# Nanobody design against a Reyranella DUF4124 protein

The surface this nanobody covers is a mostly helical patch where charged side chains mingle with hydrophobic ones. It belongs to a DUF4124 domain-containing protein from Reyranella, and the sequence shown may be just one domain of it.

Target: MRFFLHISLVGLSMFSSAAWADQAAATACSTKLSKDGQLIYSKAAPTVTPKTDIKDAVISVARPMVMNGSMSRDAARTAGEAAGECLKLLK

Starting nanobody: QVQLVESGGGLVQAGDSLRVSCAGSGFTSNINRLGWFRQAPGKEREFVASIGRSALTEYADSVRGRFTISRDNAESMMYLQMNSLKPEDTAVYYCAAATDYWNLDLSSEDFNYWGQGTQVTVSS

In silico complex, binder last:
């Protein structure tokens, strides 16, 4: 009569899953963005850390596009605001 | 009420350095960007430099590498260090504050609050 003890599955849930949930939530959010918003999101997302000011990250991506004429000021503001809401989920 | 006061202007020689300061009071959490503009006689006010809450800086091409903007949030101060001054830097220098973050074309129209200006004169 020998029973194998399978208790080791219970106690090892370290919270790296919270980081994965944040990434998944942010990715799901980003799929709903406009094409301009997805472009801003994709360029800004790699720069986001817990200390990042999200609006500054968006502006750093968007301003060059506005200054070189590839995106209008109004389009960049609208798309950037929406992208920023998704980027907040990465923190 | 947001109030901005410039100081540190004066007369200097070409090649000299000068630091101008901006003291702020009445700031709310709505102040998202600080900046310097200048206006020479007979010219439109032009962008010089700006700094965001997390220290993202921008400079006009005419001053890049010579001027440095900085801020001291604990003292509610902003500074413009101006090195290698030229006669064409002669202007009234204004500090400005913006509630809007979206200064995407560096326009003065995005700034809500303005100081009275400090004169900087660079003689040849």

All structures and changes in binding described here come from computation, with nothing measured at the bench. Numbering runs sequentially along each chain and follows no antibody scheme. Mutations are always in the binder, and each trial modifies the running best, which begins as the starting nanobody.

## The loops around the target's R63

Trial 1 is L56S/L106V/S107D. The binder's L56, in CDR2, rests against the target's D56, while in CDR3, L106 lies on the target's R63 and M67 and S107 grazes R73. The combination seems to diminish predicted affinity sharply, and it is dropped. The model finds no reliable placement for this variant. Shrinking both leucines may remove needed packing, but the mutations cannot be judged separately.

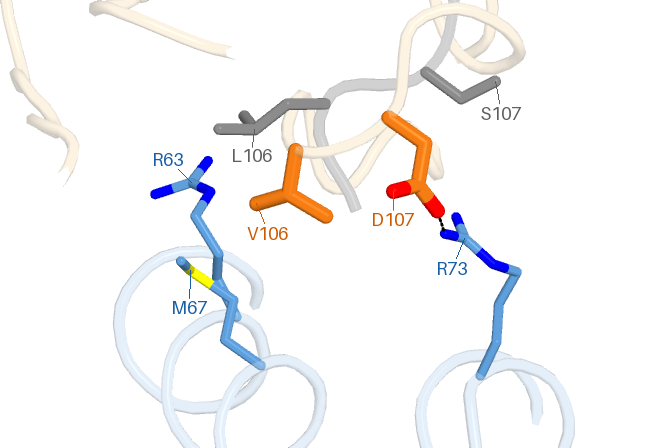
L106V and S107D near the target's R63, M67 and R73, with old side chains in gray, new ones in orange and target residues in blue. Each close-up shows one of several predicted models, with close polar atoms joined by dashes; the description keeps to bonds found in a majority of the models.

Trial 2 is R33E/E58T/D110T. R33, in CDR1, holds a positive charge near the target's R63, E58 forms a salt bridge with that arginine, and D110 forms one with the target's R73. What the trio produces is tighter predicted binding, and it becomes the running best. E33 now makes the salt bridge to R63, T58 hydrogen-bonds to R63 and packs against it and M67, and T110 hardly reaches R73. Turning repulsion into attraction is a plausible reason, though this trial does not isolate it.

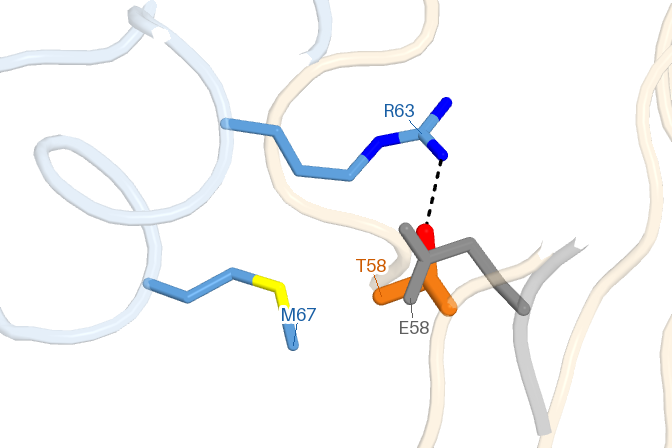
E58T beside the target's R63 and M67.

Trial 3 is S50H/Y101F. S50 only brushes the target's R63, and Y101 leans on the target's K55. The variant is predicted to perform far worse than the running best. No dependable complex emerges, leaving no contacts to explain the loss. Histidine may crowd the space near R63, or the tyrosine hydroxyl may be missed.

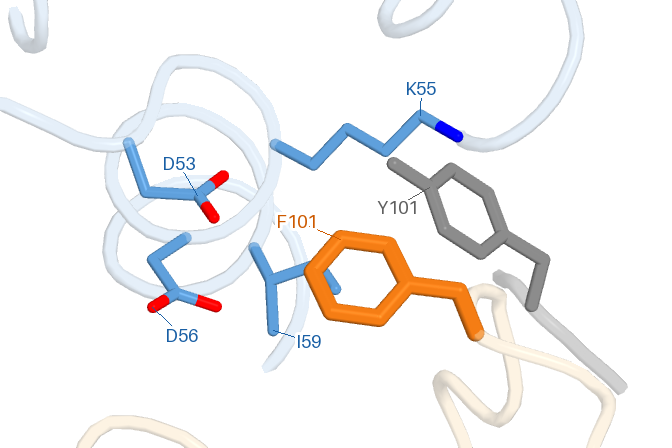
Y101F with the target's D53, K55, D56 and I59.

Trial 4 is E33Y/S54Y. E33 has its salt bridge to the target's R63, and S54 hydrogen-bonds to the target's D53. The variant's modelled grip is looser than before, so it is set aside. Y33 packs on R63 and hydrogen-bonds to it, Y54 lies against the target's D53 and D56, and the binder's L106 leaves M67. The added aromatic contact apparently fails to repay the lost charge pair and other rearrangements.

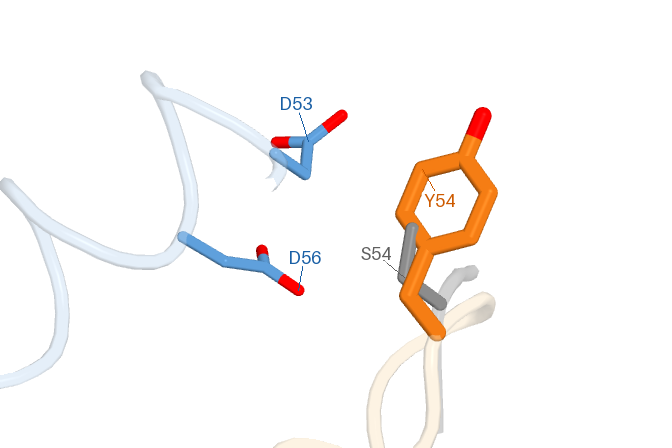
S54Y next to the target's D53 and D56.

Trial 5 is E33D/D100L/L106F. E33 and D100 form salt bridges with the target's R63 and R77, respectively, and L106 covers R63 and M67. After these mutations, the computed affinity is lower. D33 scarcely reaches R63, L100 has no stable partner, and F106 keeps R63 but loses M67. Aspartate seems too short to stand in for glutamate here, although any of these losses could contribute.

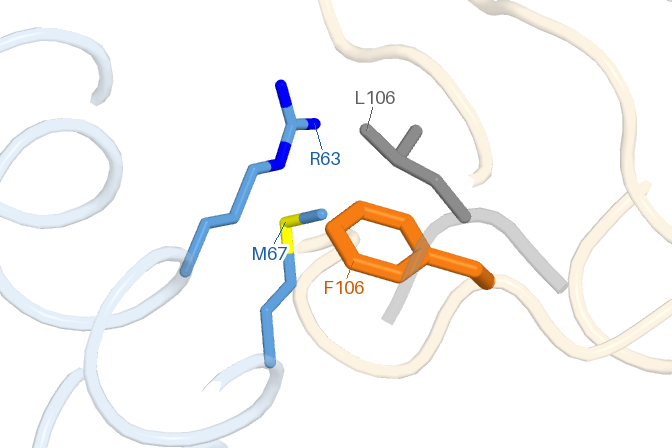
L106F beside the target's R63 and M67.

## CDR3 and the target's basic residues

Trial 6 is D100P/Y101V/L106F. These CDR3 positions supply the salt bridge to the target's R77, the packing on K55, and the packing on R63 and M67. The variant is predicted to bind much worse. It has no trustworthy docked position. Proline followed by a beta-branched valine may distort the loop, on top of removing a charge and an aromatic ring.

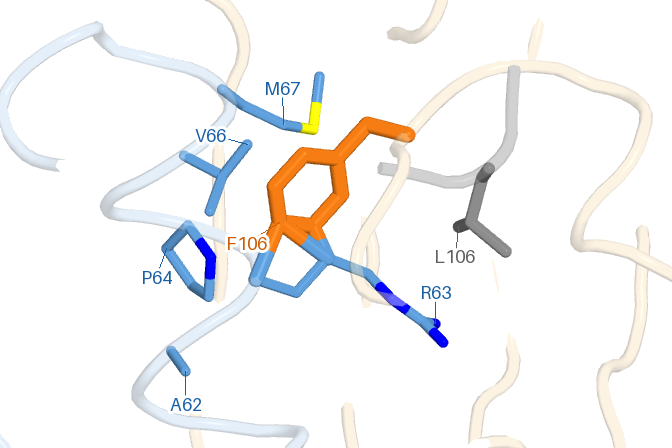
L106F amid the target's A62, R63, P64, V66 and M67.

Trial 7 is S54K/T58I/D105I. S54 hydrogen-bonds to the target's D53, T58 hydrogen-bonds to R63 and touches M67, and D105 pairs with R73. The set seems to reduce modelled affinity greatly. The model cannot settle on a complex. Both isoleucines replace polar partners of target arginines, which could be costly, but no single mutation can be blamed.

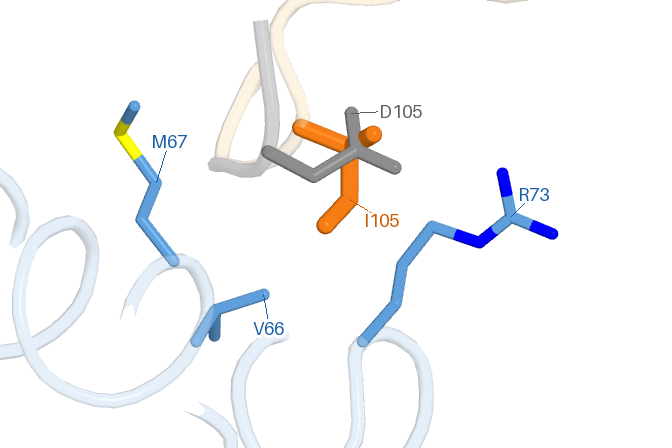
D105I near the target's V66, M67 and R73.

Trial 8 is E33R alone, which returns the starting residue to the position that forms a salt bridge with the target's R63. What it produces is far weaker predicted binding. No convincing arrangement of the two chains remains, most likely because like charges now face each other. The starting design docks with R33, but it also has E58 to offset the charge, and the running best does not.

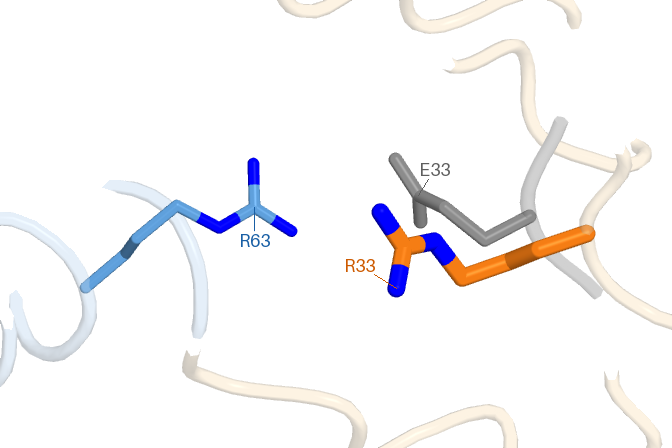
E33R and the target's R63.

Trial 9 is L106R, replacing the leucine that sits on the target's R63 and M67. In the prediction, this variant performs far worse than the running best. Its placement on the target is unresolved. The likely problem is a positive charge beside R63, in a spot that suits a nonpolar side chain.

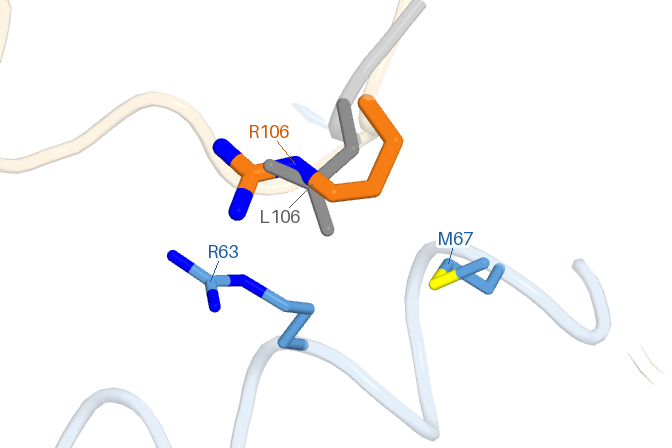
L106R by the target's R63 and M67.

Trial 10 is N103L. N103, in CDR3, engages the target's R63 through a backbone hydrogen bond. The variant's predicted grip is tighter than before, and it takes over as the running best. L103 keeps the backbone bond, and the neighboring L104 gains contact with the target's A62. The new side chain makes no evident contact of its own, so it may act by adjusting how the loop sits.

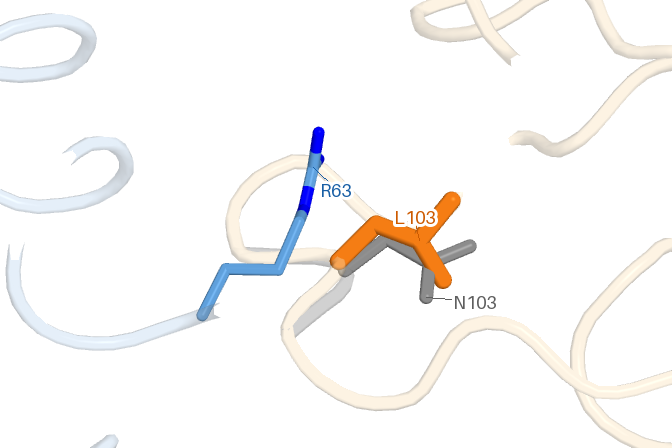
N103L alongside the target's R63.

## CDR2 and the helix from D56 to R63

Trial 11 is L56G/L103P. The binder's L56 packs against the target's D56 and I59, and L103 carries the backbone bond to R63. After this pair, the predicted affinity is much lower. G56 has no lasting contact, while P103 keeps the backbone bond and touches I59. The binder's W102 also loses its hydrogen bond to the target's E81. Lost leucine packing, a constrained CDR3, or both may be responsible.

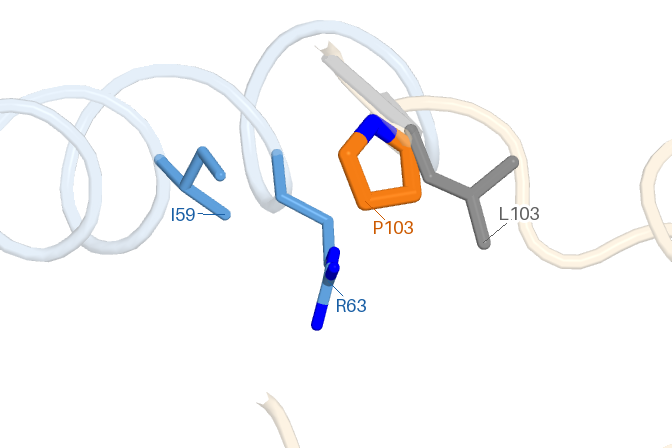
L103P with the target's I59 and R63.

Trial 12 is T58I. The binder's T58 hydrogen-bonds to the target's R63 and rests against it. The variant is expected to bind far worse. I58 barely meets R63, the binder's F47 comes away from the target's M67, and its L56 leaves I59. Isoleucine is beta-branched like threonine but larger and without a hydroxyl, so this position seems to need a polar partner for the arginine.

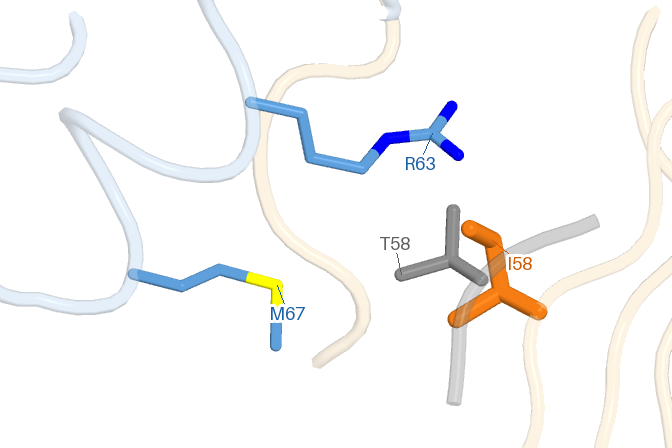
T58I near the target's R63 and M67.

Trial 13 is G52T/S54G, both in CDR2. G52 makes no consistent contact, and S54 hydrogen-bonds to the target's D53. The pair seems to enhance predicted affinity and is carried forward in the running best. T52 both hydrogen-bonds to the target's D56 and packs against it, G54 only skims D53 and D56, and the binder's L56 extends to S60. The new hold on D56 may outweigh the contacts given up, including the bond from the binder's W102 to E81, but the two mutations are not separated.

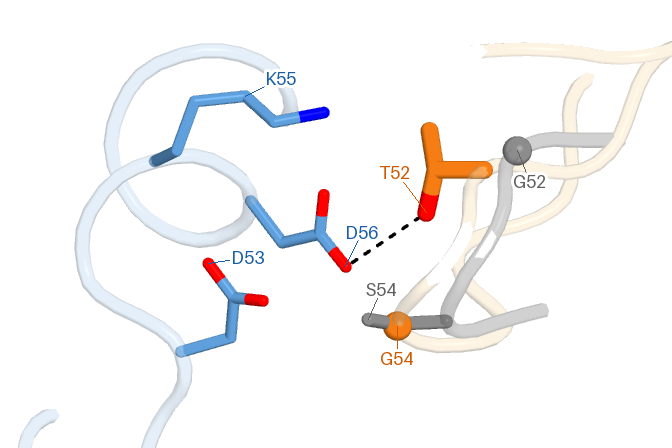
G52T and S54G facing the target's D53, K55 and D56.

## The hydrophobic patch and its borders

Trial 14 is Y101D/L103D/L104Y. Y101 lies on the target's K55, L103 makes its backbone bond to R63, and L104 nestles among I59, A62, V66, A76 and R77. What these mutations produce is much weaker computed binding. Yet D101 forms a salt bridge with K55, D103 keeps the backbone bond, and Y104 retains the leucine's partners while adding the target's V58. The contacts do not explain the result, though partly burying new charges or a larger ring could carry a cost.

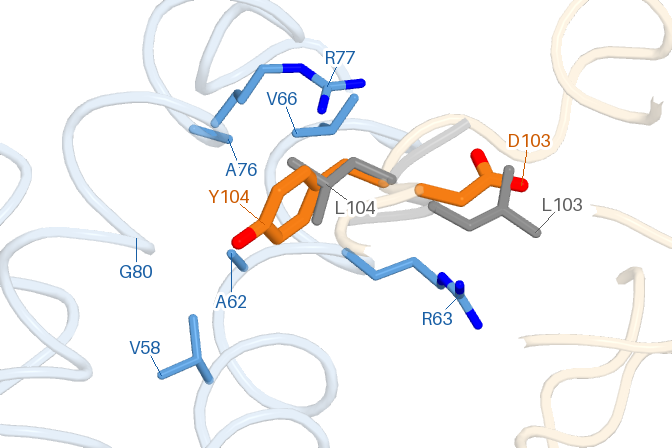
L103D and L104Y among the target's V58, A62, R63, V66, A76 and R77.

Trial 15 is L106I, at the position that covers the target's R63 and M67. The variant is predicted to perform on par with the running best, which stays in place. I106 keeps both partners, and the binder's D105 picks up packing against R73. An aliphatic side chain of this size appears to serve with either branching pattern.

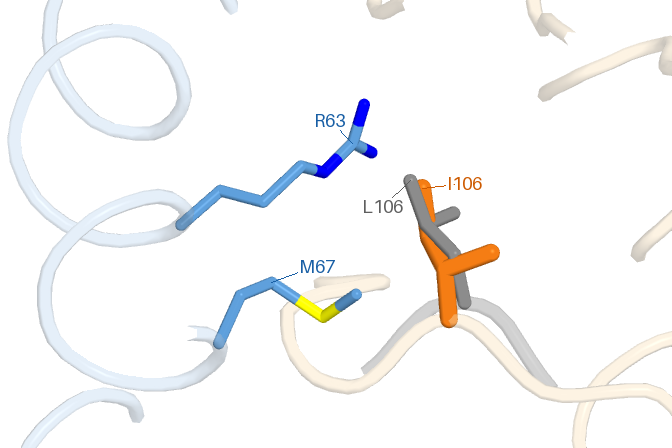
L106I against the target's R63 and M67.

Trial 16 is L56K. The binder's L56 now spans the target's D56, I59 and S60. The variant's computed grip is looser than before. K56 preserves that packing but brings its positive charge close to the target's R63, with no salt bridge to D56 in return. Repulsion is the likely cost.

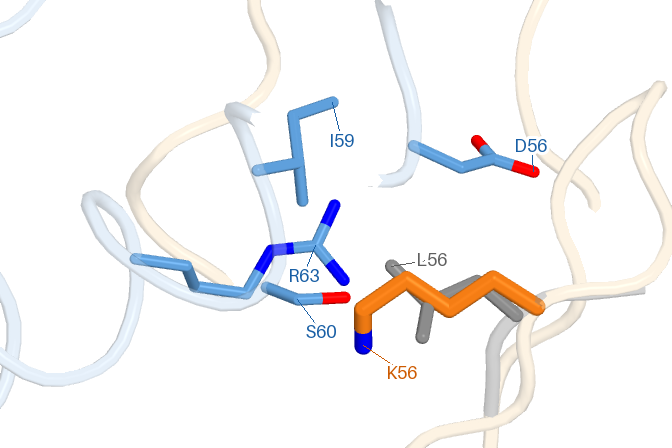
L56K along the target's D56, I59, S60 and R63.

Trial 17 is T52N. T52 offers the target's D56 both a hydrogen bond and close packing. After the swap, the modelled affinity is lower. N52 keeps the bond but not the packing, and the binder's L104 loses touch with the target's A62 and V66, despite some new contacts elsewhere. Threonine's compact, branched shape probably matters along with its polarity.

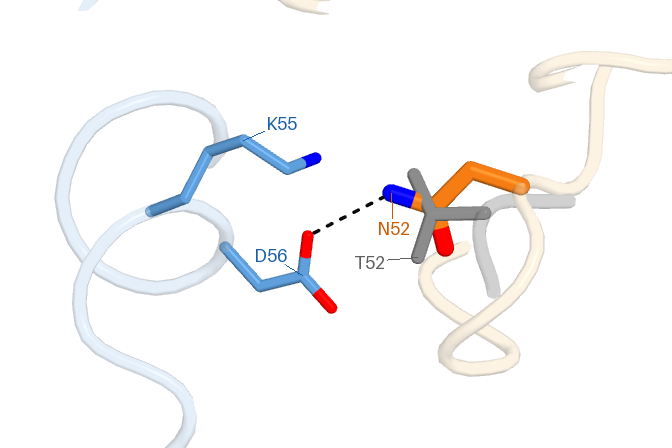
T52N near the target's K55 and D56.

Trial 18 is A55G. The binder's A55, in CDR2, has only a glancing contact with the target's D56. The variant is predicted to bind about equally, and the running best is unchanged. G55 is just as peripheral, suggesting that the alanine methyl group contributes little.

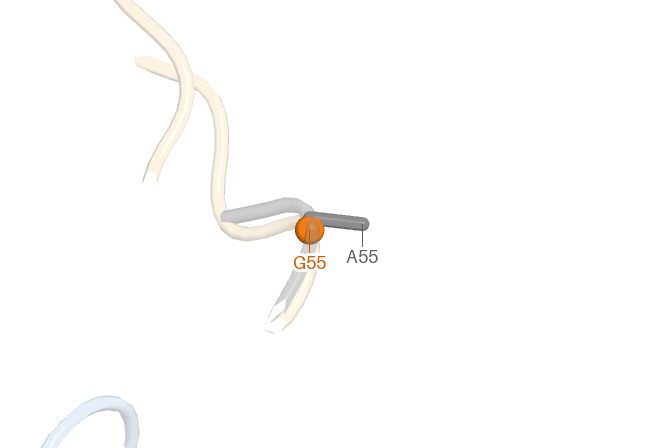
A55G, with no target residue close enough to be drawn.

Trial 19 is L56H/L104D/D105Y. L56 lies along the target's D56, I59 and S60, L104 fills the patch around I59, A62, V66 and A76, and D105 just brushes R73. The combination seems to cut predicted affinity steeply. The binder shifts: D104 leaves the patch for a salt bridge with R73, Y105 lands on R63 and M67, and H56 loses I59. The binder's W102 also slips off K55 and I59. Putting a charge in place of a hydrophobic anchor is a plausible cause, though it is not tested alone.

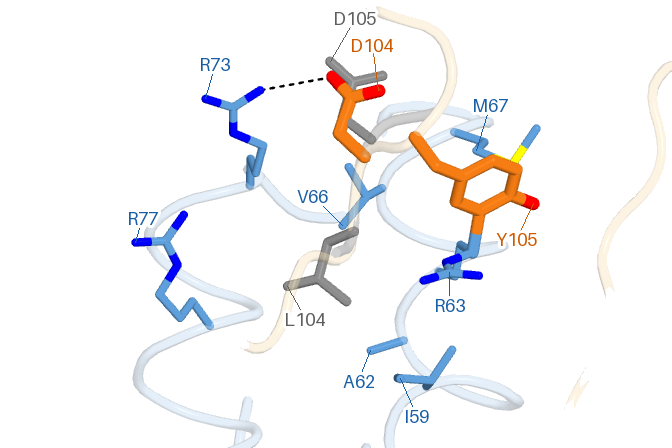
L104D and D105Y with the target's I59, A62, R63, V66, M67, R73 and R77.

## What the target wants from a binder

The best design overall comes from trial 13 and carries R33E/G52T/S54G/E58T/N103L/D110T. It is predicted to bind far better than the starting nanobody, and its interface is modelled with confidence.

Final nanobody: QVQLVESGGGLVQAGDSLRVSCAGSGFTSNINELGWFRQAPGKEREFVASITRGALTTYADSVRGRFTISRDNAESMMYLQMNSLKPEDTAVYYCAAATDYWLLDLSSETFNYWGQGTQVTVSS

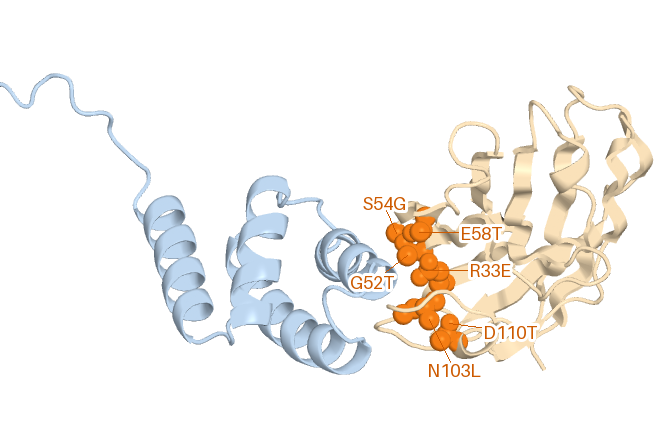
The whole final complex, with the target in pale blue, the binder in pale orange and side chains that differ from the start as orange spheres.

The predictions favor a binder that surrounds the target's R63 with complementary groups: a glutamate long enough to reach it from position 33, a threonine hydroxyl at 58, and the backbone of 103, where leucine does better than asparagine. In CDR2, they favor threonine at 52, modelled together with glycine at 54, to hold the target's D56, and leucine at 56 to lie along the helix.

CDR3 supplies most of the nonpolar contact. L104 occupies the target's hydrophobic patch, and leucine or isoleucine at 106 covers R63 and M67. W102, which no trial mutates, spans the target's K55, V58, I59, R77 and E81. Beside it, Y101 rests on K55 and D100 pairs with R77. Positions 100, 101 and 104 change only in combinations, all predicted to bind worse, so their individual needs are less certain.

Above all, the predictions argue against positive charge near the target's R63, whether at binder position 33, 56 or 106. They also disfavor isoleucine at 58, asparagine at 52, and trading hydrophobic packing for a new salt bridge.